# Nanobody swaps against a bacterial CRM domain-containing protein

Target, a bacterial CRM domain-containing protein: MLTGKQKRFLRAQANVLRPLMQIGKNELTDNFLKQLLPALEKRELIKISILQNTDLTPKQVAQWLVDQNLDLEVPQTIGHSLLVYRPASKEKYQVISKKVQAI

Starting nanobody, numbered sequentially rather than by an antibody scheme: QVQLVESGGGLVQAGGSLTLSCVASGRTRIISTTGWFRQAPGKEREFVAAITRITGSTNYADSVKGRFTISRDDAKNTVYLQMNSLKPEETAVYYCAATRALYLDRDAEGYKYWGQGTQVTVSS

A model of the two together, with the target as the first chain:
Amino acid sequence: MLTGKQKRFLRAQANVLRPLMQIGKNELTDNFLKQLLPALEKRELIKISILQNTDLTPKQVAQWLVDQNLDLEVPQTIGHSLLVYRPASKEKYQVISKKVQAI
Amino acid sequence: QVQLVESGGGLVQAGGSLTLSCVASGRTRIISTTGWFRQAPGKEREFVAAITRITGSTNYADSVKGRFTISRDDAKNTVYLQMNSLKPEETAVYYCAATRALYLDRDAEGYKYWGQGTQVTVSS
């Protein structure tokens, strides 16, 4: 569970992130998770954009992600995008998560 | 793991009504879409209705629109199918199905979890 200070740190990282992934109509599926989880393992923090071809809001997408019970956190939803955080399991990828733990 | 258990099937006269229930247990939080399918003897399983948890959106087969209503009670982890004005051709085994995908899939292949089915028999 992230603290408020940890969430603010993660949101500050977002200013330099470009969306790595996009979500369109009918894309919240097992296949999406199969793409998302390896990307999160390597990067730990990803910005996702929501395409205008869907009525889904960032808050609804965040709810779906958290419901998957995969240790996903969503520290920010704003505009048509959201941040997704998952600490890497492999030590070589634990960069952002080590900074988060030090807070 | 998710388990689904249907109930509410039975024998009803044409024009009558039944309510089917689908109770989910296990890791139910991952279920985003729940649907009802039916299969008459010698026929392929066909889509009846589906509902999403997060958005509340519904989808119905054309043959049941206006007569069937799908709904959910999150507190009970239960999805209902209210079937009114039943016709003899709707005699079938009705199956509850669920998936983590957040969209209203009409294809059975999109659903990972299935119940055992409940028999509905509509007599003339």

All structures and binding outcomes here are computed predictions, not laboratory measurements.

## 1. p.Tyr103Asp

The binder's Tyr103, in CDR3, rests against the target's Asn26 and is swapped for a short, acidic aspartate. Applied to this binder, p.Tyr103Asp is predicted to be highly detrimental to binding.

The variant has no reliable pose from which to read contacts. Lost side-chain reach or the new negative charge may be responsible. The starting design remains the parent sequence, on which the next variant is built.

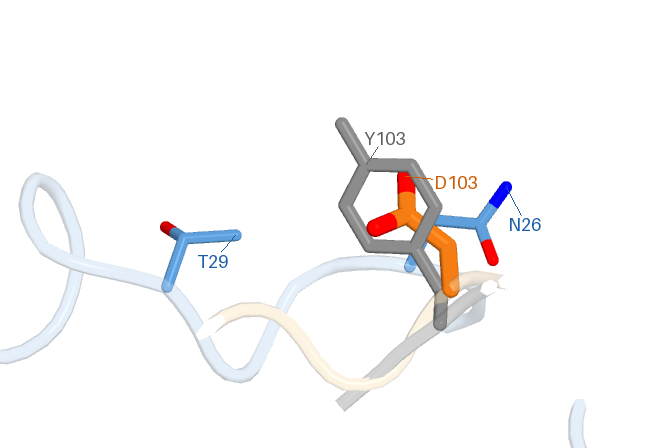
The p.Tyr103Asp swap laid onto the parent's pose, with the old side chain gray, the new one orange, and target Asn26 and Thr29 blue. Each close-up shows one of several predicted models, with close polar atoms joined by dashes; the text follows the consensus of the predictions, so the two can differ.

## 2. p.Arg29Lys and p.Leu102Ile

In CDR1, Arg29 lies against target Asp67, forms a salt bridge with it, and hydrogen-bonds to the Val66 backbone. In CDR3, Leu102 makes a backbone-to-backbone hydrogen bond with target Leu28 and contacts Leu28, Leu56 and Trp64. The variant with lysine and isoleucine should bind less tightly than the parent sequence.

Lys29 only grazes Asp67, while Ile102 keeps its hold on Leu28 and Trp64 but loses Leu56. Both swaps preserve chemical class yet give up contacts, so either could be the cause. The pair is dropped.

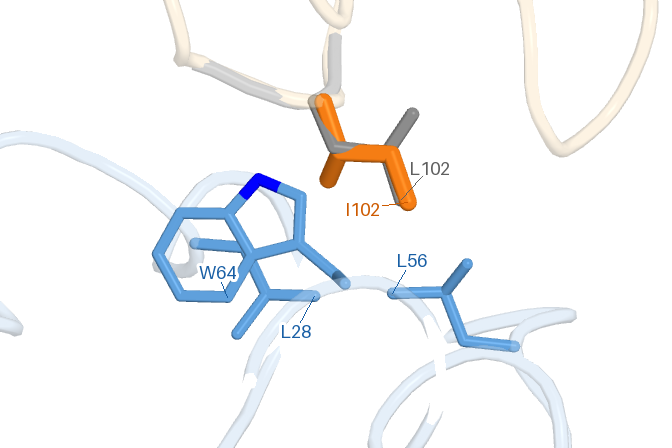
The p.Leu102Ile swap beside target Leu28, Leu56 and Trp64.

## 3. p.Arg29Trp and p.Thr55Tyr

Aromatic residues replace binder Arg29, which engages target Val66 and Asp67, and CDR2's Thr55, which brushes target Leu56 and Gln60. Given these swaps, the model would expect greatly diminished binding.

No dependable arrangement of the complex emerges. Removing a salt bridge while adding bulky rings could disrupt the fit, although the two effects cannot be separated. The parent sequence stands.

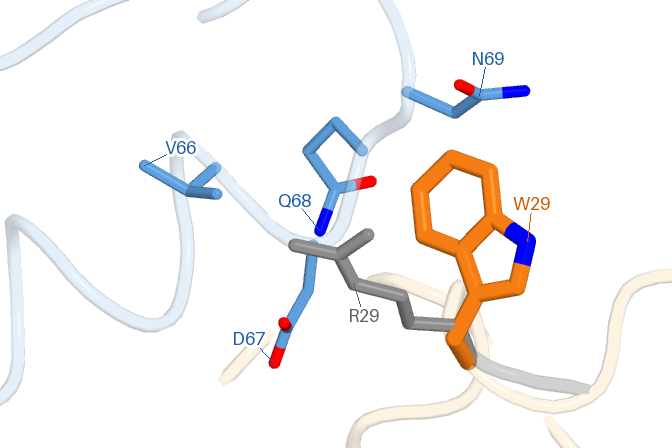
The p.Arg29Trp swap laid onto the parent's pose, near target Val66, Asp67, Gln68 and Asn69.

## 4. p.Arg29Lys and p.Tyr103Arg

Lysine replaces binder Arg29, the partner of target Val66 and Asp67, and arginine replaces Tyr103, which leans on target Asn26. Applied together, the swaps are predicted to benefit binding.

Arg103 still meets Asn26, and Lys29 hardly reaches Asp67, so the contacts do not explain the gain. Because Lys29 also appears in the weaker variant 2, Arg103 is the likelier contributor, but it is not tested alone. Both swaps enter the parent sequence.

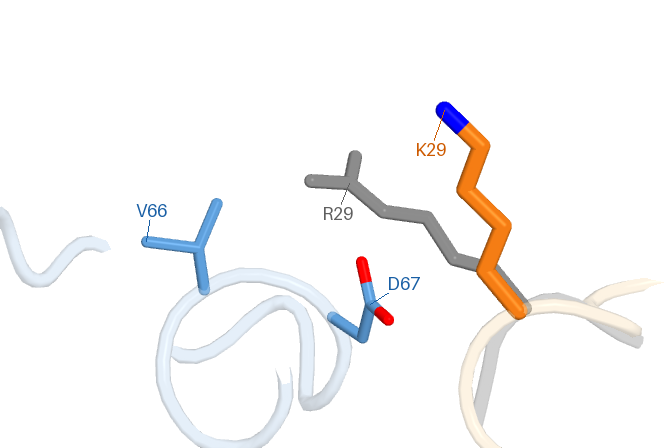
The p.Arg29Lys swap beside target Val66 and Asp67.

## 5. p.Lys29Tyr and p.Ala101Ile

The binder's Lys29 skims target Asp67, and its Ala101, in CDR3, sits against target Thr29. The variant with tyrosine and isoleucine at these positions should bind far less tightly than the parent sequence.

Its placement on the target is uncertain. A branched isoleucine may crowd a space suited to alanine, or the ring at position 29 may be at fault. Neither swap is kept.

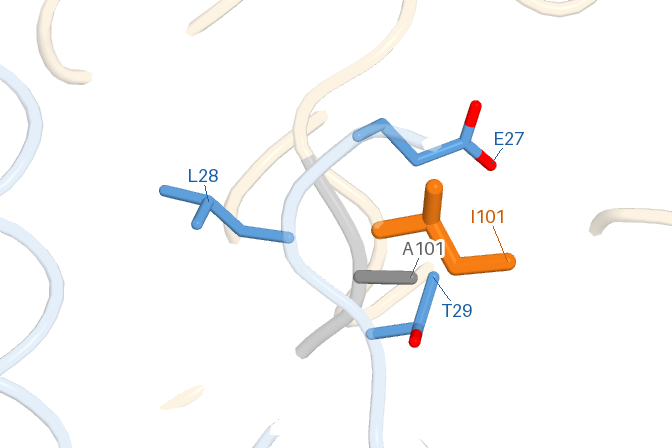
The p.Ala101Ile swap near target Glu27, Leu28 and Thr29.

## 6. p.Ile30Tyr and p.Arg100Asp

CDR1's Ile30 touches target Gln68. CDR3's Arg100 lies along target Asp30 and Leu33, forms a salt bridge with Asp30, and hydrogen-bonds to Gln68 and, through its own backbone, to Trp64. With tyrosine and aspartate in their places, binding is expected to fall sharply.

The model cannot place this variant with confidence. An aspartate facing Asp30 would turn attraction into repulsion, a plausible cause, though Tyr30 may also contribute. The parent sequence is unchanged.

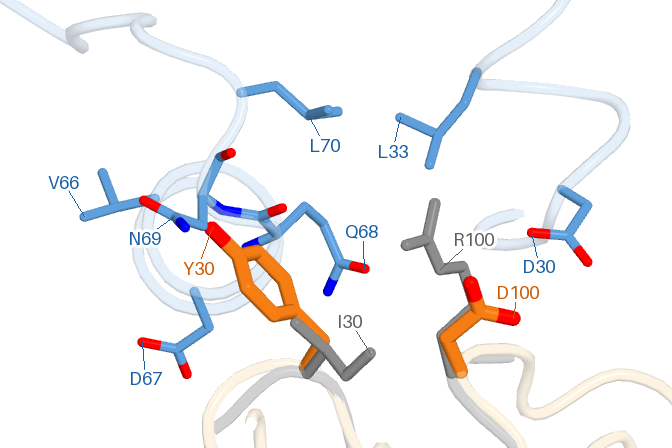
The p.Arg100Asp and p.Ile30Tyr swaps laid onto the parent's pose, near target Asp30, Leu33 and Val66 through Leu70.

## 7. p.Ile54Tyr and p.Ala108Pro

Ile54, in CDR2, nestles against Gln60, Gln63 and Trp64 on a target helix, whereas CDR3's Ala108 has no lasting target contact. In this binder, tyrosine at 54 with proline at 108 is predicted to be beneficial for binding.

Tyr54 contacts Gln63 and Trp64, hydrogen-bonds to Asp67, and bonds to Gln60 through its backbone. A broad ring with a polar tip plausibly suits this mixed aromatic and polar surface. Pro108 makes no steady contact but might stiffen its loop, so the credit cannot be assigned. Both are carried forward.

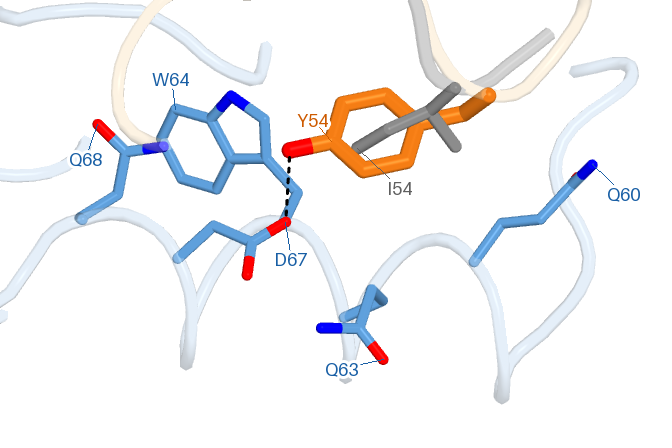
The p.Ile54Tyr swap among target Gln60, Gln63, Trp64, Asp67 and Gln68.

## 8. p.Ser32Ala

Ser32, in CDR1, hydrogen-bonds to target Trp64, and alanine removes its hydroxyl. The p.Ser32Ala variant should bind more tightly than the parent sequence.

Ala32 only brushes Trp64, but the backbone of nearby binder Ile30 gains a hydrogen bond to target Gln68. The smaller side chain may let CDR1 settle more favorably against the helix, which illustrates why a swap's neighbors deserve inspection too. Ala32 joins the parent sequence.

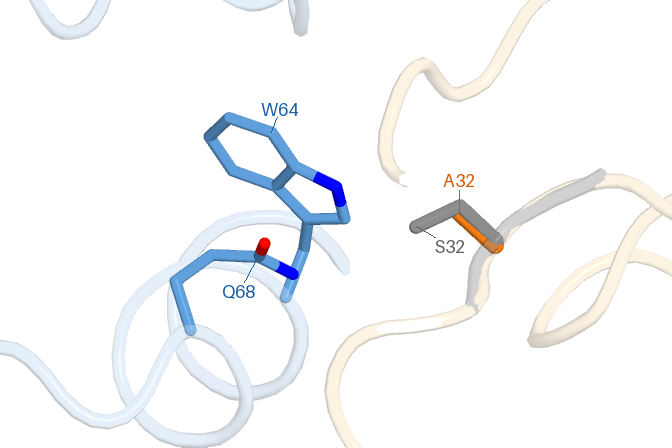
The p.Ser32Ala swap beside target Trp64 and Gln68.

## 9. p.Ile30Phe

Binder Ile30 now both rests on target Gln68 and bonds to it through the backbone. Given p.Ile30Phe, the model would expect diminished binding.

Phe30 touches Gln68 and extends to target Asn69, but the backbone hydrogen bond disappears. Accommodating the ring may shift the loop, at a cost that the added contact does not repay. Ile30 stays.

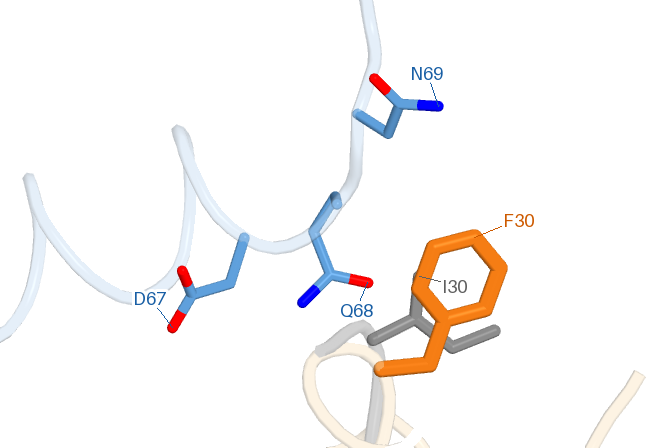
The p.Ile30Phe swap near target Asp67, Gln68 and Asn69.

## 10. p.Lys29Tyr and p.Ile30Tyr

In the current parent sequence, Lys29 lies against target Asp67, while Ile30 has its contact and backbone bond with target Gln68. Changing both to tyrosine is predicted to be very harmful to binding.

Both rings meet target Asn69, with Tyr29 hydrogen-bonding to it and Tyr30 still touching Gln68. However, the Asp67 contact and the backbone bond are gone, and binder Arg103 loses target Asn26. That loss in another loop suggests that bulk in CDR1 shifts the binder more widely. The variant is set aside.

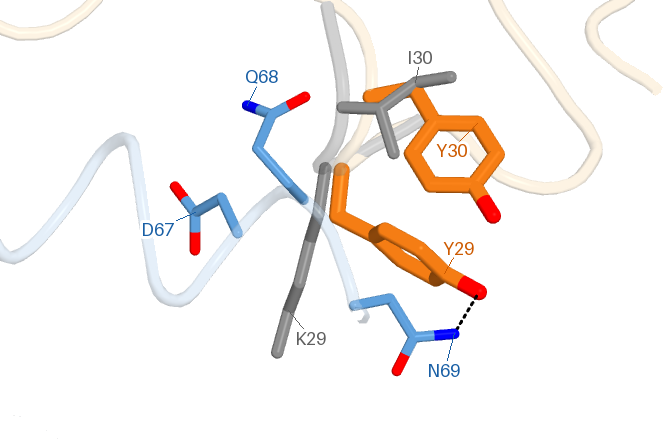
The p.Ile30Tyr and p.Lys29Tyr swaps near target Asp67, Gln68 and Asn69.

## 11. p.Tyr54Met

Flexible methionine replaces binder Tyr54, which contacts target Gln63 and Trp64 and hydrogen-bonds to Gln60 and Asp67. This variant should bind much less tightly than the parent sequence.

Met54 touches Gln60, Gln63 and Trp64 but makes neither hydrogen bond. Binder Lys29 loses Asp67 and Ile30 loses its bond to target Gln68, although binder Arg100 now presses against Gln68. This single swap shows that position 54 matters in the model, perhaps because a rigid ring seats the neighboring loops. Tyr54 is retained.

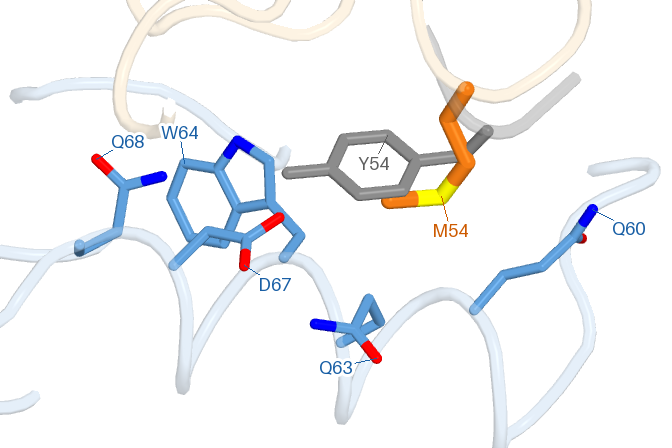
The p.Tyr54Met swap among target Gln60, Gln63, Trp64, Asp67 and Gln68.

## 12. p.Tyr54Phe and p.Arg100Leu

Phenylalanine removes the hydroxyl from binder Tyr54, a hydrogen-bond partner of target Asp67. Leucine removes the charged group with which binder Arg100 engages target Asp30 and Gln68. With both swaps, the model expects far weaker binding.

There is no trustworthy pose to inspect. Leucine could suit target Leu33 but cannot supply a salt bridge, making lost polar interactions a reasonable explanation for the pair's result. The parent sequence stands.

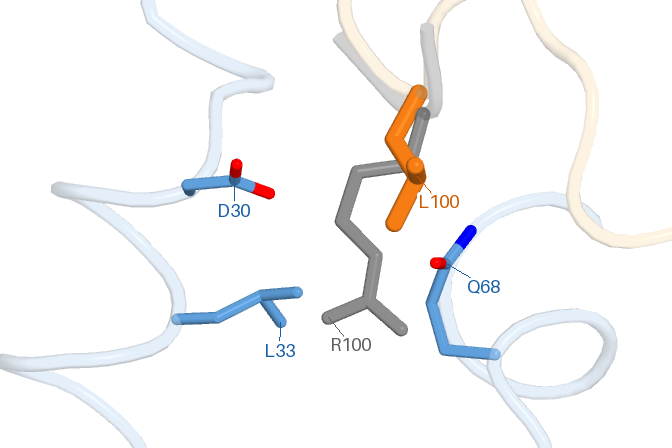
The p.Arg100Leu swap beside target Asp30, Leu33 and Gln68.

## 13. p.Tyr54Phe and p.Thr55Lys

Binder Tyr54, which spans target Gln60, Gln63, Trp64 and Asp67, again becomes phenylalanine. Its neighbor Thr55, in faint contact with target Leu56 and Gln60, becomes lysine. Applied to this binder, the pair is predicted to be roughly neutral for binding.

Phe54 lies against Gln60, Gln63 and Trp64 without hydrogen bonds, and Lys55 reaches target Asp55 and Leu56. At target Gln68, binder Arg100 gains packing while Ile30 loses its backbone bond. The ring may therefore matter more than the hydroxyl, unless Lys55 compensates. The comparison also points toward Leu100 as the main problem in variant 12. Neither swap is adopted.

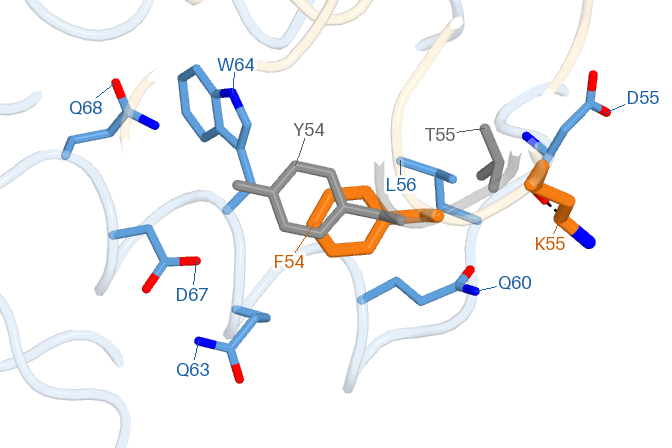
The p.Tyr54Phe and p.Thr55Lys swaps near target Asp55, Leu56, Gln60, Gln63, Trp64, Asp67 and Gln68.

## 14. p.Ile30Leu and p.Arg103Tyr

Binder Ile30, which touches and bonds to target Gln68, becomes its isomer leucine, while Arg103, against target Asn26, reverts to tyrosine. This variant should hold the target less tightly than the parent sequence.

Both new side chains keep those partners, but position 30 loses its backbone hydrogen bond. The result fits a preference for isoleucine's branching at 30, for arginine at 103, or for both. The swaps are dropped.

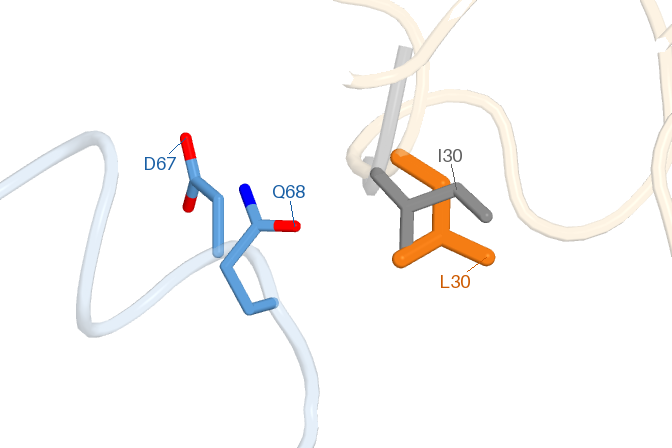
The p.Ile30Leu swap beside target Asp67 and Gln68.

## 15. p.Arg53Tyr and p.Ala101Gln

CDR2's Arg53 forms a salt bridge with target Asp67, and CDR3's Ala101 abuts target Thr29. Given tyrosine and glutamine there, the model would expect reduced binding.

Gln101 keeps Thr29, touches target Asp30 and hydrogen-bonds to its backbone. Tyr53 finds no steady partner, binder Lys29 loses Asp67, and Ile30 loses its bond to target Gln68. The losses around Asp67 probably outweigh the additions, though neither swap is isolated. The parent sequence is kept.

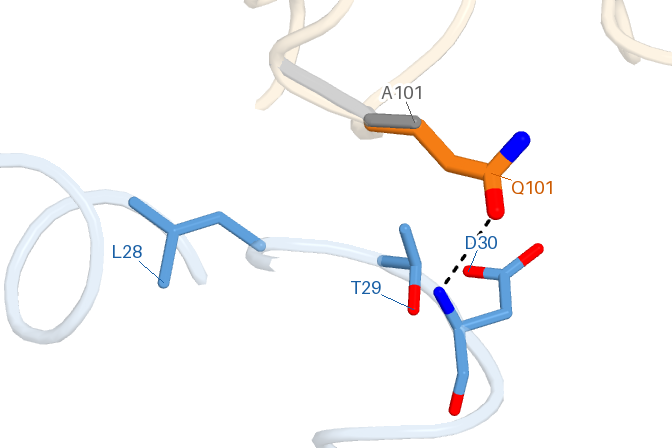
The p.Ala101Gln swap near target Leu28, Thr29 and Asp30.

## 16. p.Arg27Gly and p.Thr55Asn

CDR1's Arg27 just reaches target Asn69, and CDR2's Thr55 skims target Leu56 and Gln60. Swapping them for glycine and asparagine is predicted to leave binding about the same.

Gly27 has no stable contact, while Asn55 settles against Leu56. Binder Tyr54 adds packing with Gln60 and Arg100 bonds to the target's Gln68 backbone, but Lys29 leaves target Asp67. These peripheral positions may be tolerant, or the gains and losses may cancel. Neither swap is carried forward.

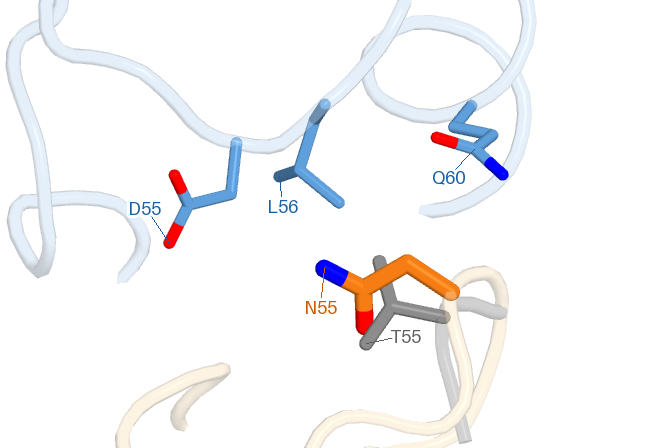
The p.Thr55Asn swap beside target Asp55, Leu56 and Gln60.

## 17. p.Leu102Gln

Binder Leu102 now contacts target Leu28 and Leu56 and shares a backbone hydrogen bond with Leu28. The p.Leu102Gln variant should bind more weakly than the parent sequence.

Gln102 preserves all of these contacts, and binder Arg27 gains one with target Asn69, so the contacts alone do not explain the decline. A likely reason is that a polar amide gives up water to sit between leucine side chains that cannot hydrogen-bond with it. Leu102 stays.

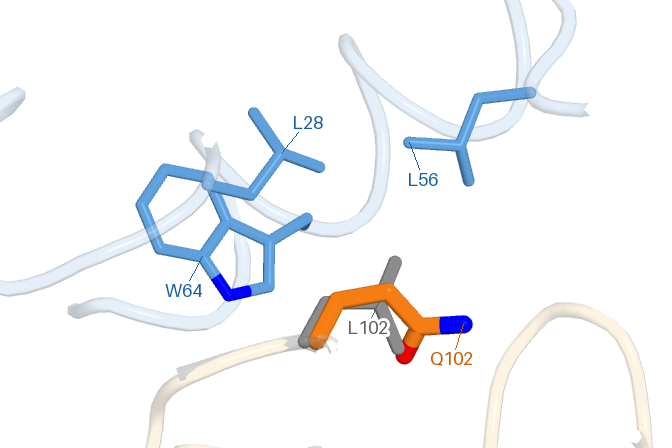
The p.Leu102Gln swap beside target Leu28, Leu56 and Trp64.

## 18. p.Tyr54Met and p.Arg103Ile

Methionine replaces binder Tyr54 against target Gln60, Gln63, Trp64 and Asp67, and isoleucine replaces Arg103 against target Asn26. With these swaps, binding is expected to be greatly diminished.

Ile103 contacts Asn26 and target Thr29. Met54 stays on the helix without tyrosine's hydrogen bonds, and CDR1 loses its Asp67 contact and its bond to target Gln68. This repeats the pattern of variant 11, so methionine could account for the drop, leaving the effect of Ile103 unclear. Both are discarded.

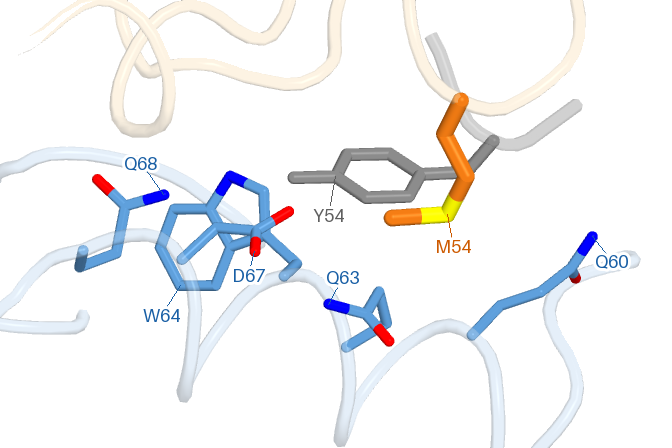
The p.Tyr54Met swap with target Gln60, Gln63, Trp64, Asp67 and Gln68.

## 19. p.Ile30Ser and p.Tyr54Asp

Binder Ile30, the partner of target Gln68, becomes serine, and Tyr54, which reaches from target Gln60 to Asp67, becomes aspartate. Applied to this binder, the pair is predicted to be severely detrimental to binding.

The model finds no convincing pose. Both swaps remove nonpolar surface, and Asp54 would bring a negative charge near Asp67, so either could contribute. The parent sequence is unchanged.

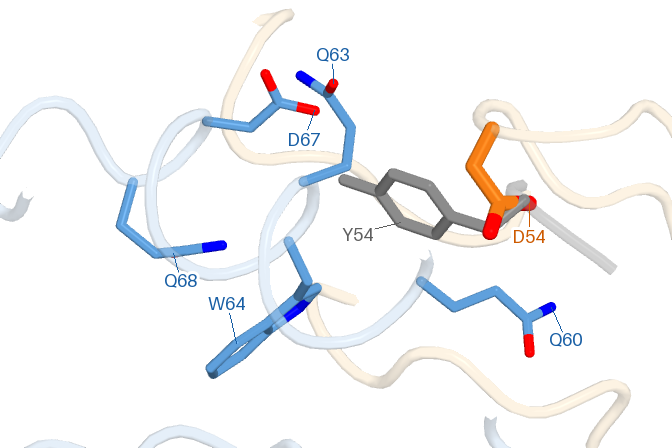
The p.Tyr54Asp swap among target Gln60, Gln63, Trp64, Asp67 and Gln68.

## The resulting design and what the target favors

The best design overall carries p.Arg29Lys, p.Ser32Ala, p.Ile54Tyr, p.Tyr103Arg and p.Ala108Pro. It is predicted to bind far better than the starting nanobody, with a confidently modelled interface.

Final sequence: QVQLVESGGGLVQAGGSLTLSCVASGRTKIIATTGWFRQAPGKEREFVAAITRYTGSTNYADSVKGRFTISRDDAKNTVYLQMNSLKPEETAVYYCAATRALRLDRDPEGYKYWGQGTQVTVSS

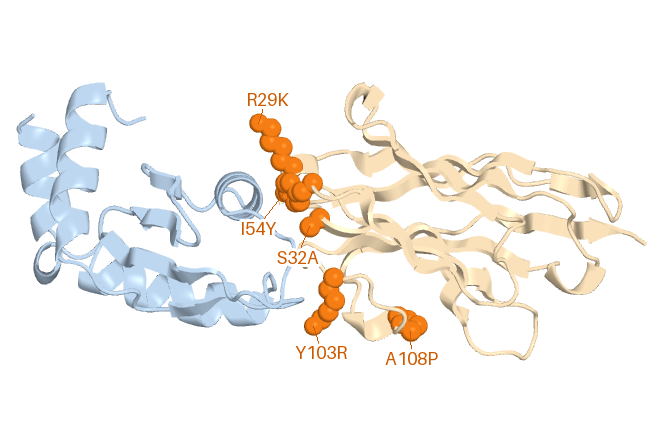
The whole final complex, with the target pale blue, the binder pale orange, and side chains that differ from the start as orange spheres.

Along the target helix bearing Gln60 through Gln68, the predictions favor an aromatic ring at binder position 54, with tyrosine best supported, and Arg53 paired with target Asp67. In CDR1 they favor Ile30 and a small Ala32, a combination that allows a backbone hydrogen bond to target Gln68. Lysine is acceptable at 29.

In CDR3, they favor Arg100 bridging target Asp30 and Gln68, a compact Ala101 against target Thr29, and a nonpolar Leu102 against target Leu28 and Leu56. Arginine appears to suit position 103, beside target Asn26. Single swaps support the preferences at binder positions 30, 32, 54 and 102, while the others rest on paired swaps and are less certain. Positions 27 and 55 seem tolerant, and the contribution of Pro108 is unresolved.

The predictions argue against aromatic bulk at binder positions 29 and 30, aspartate at 54, 100 or 103, methionine at 54, a polar amide at 102, and giving up the salt bridges of Arg53 and Arg100.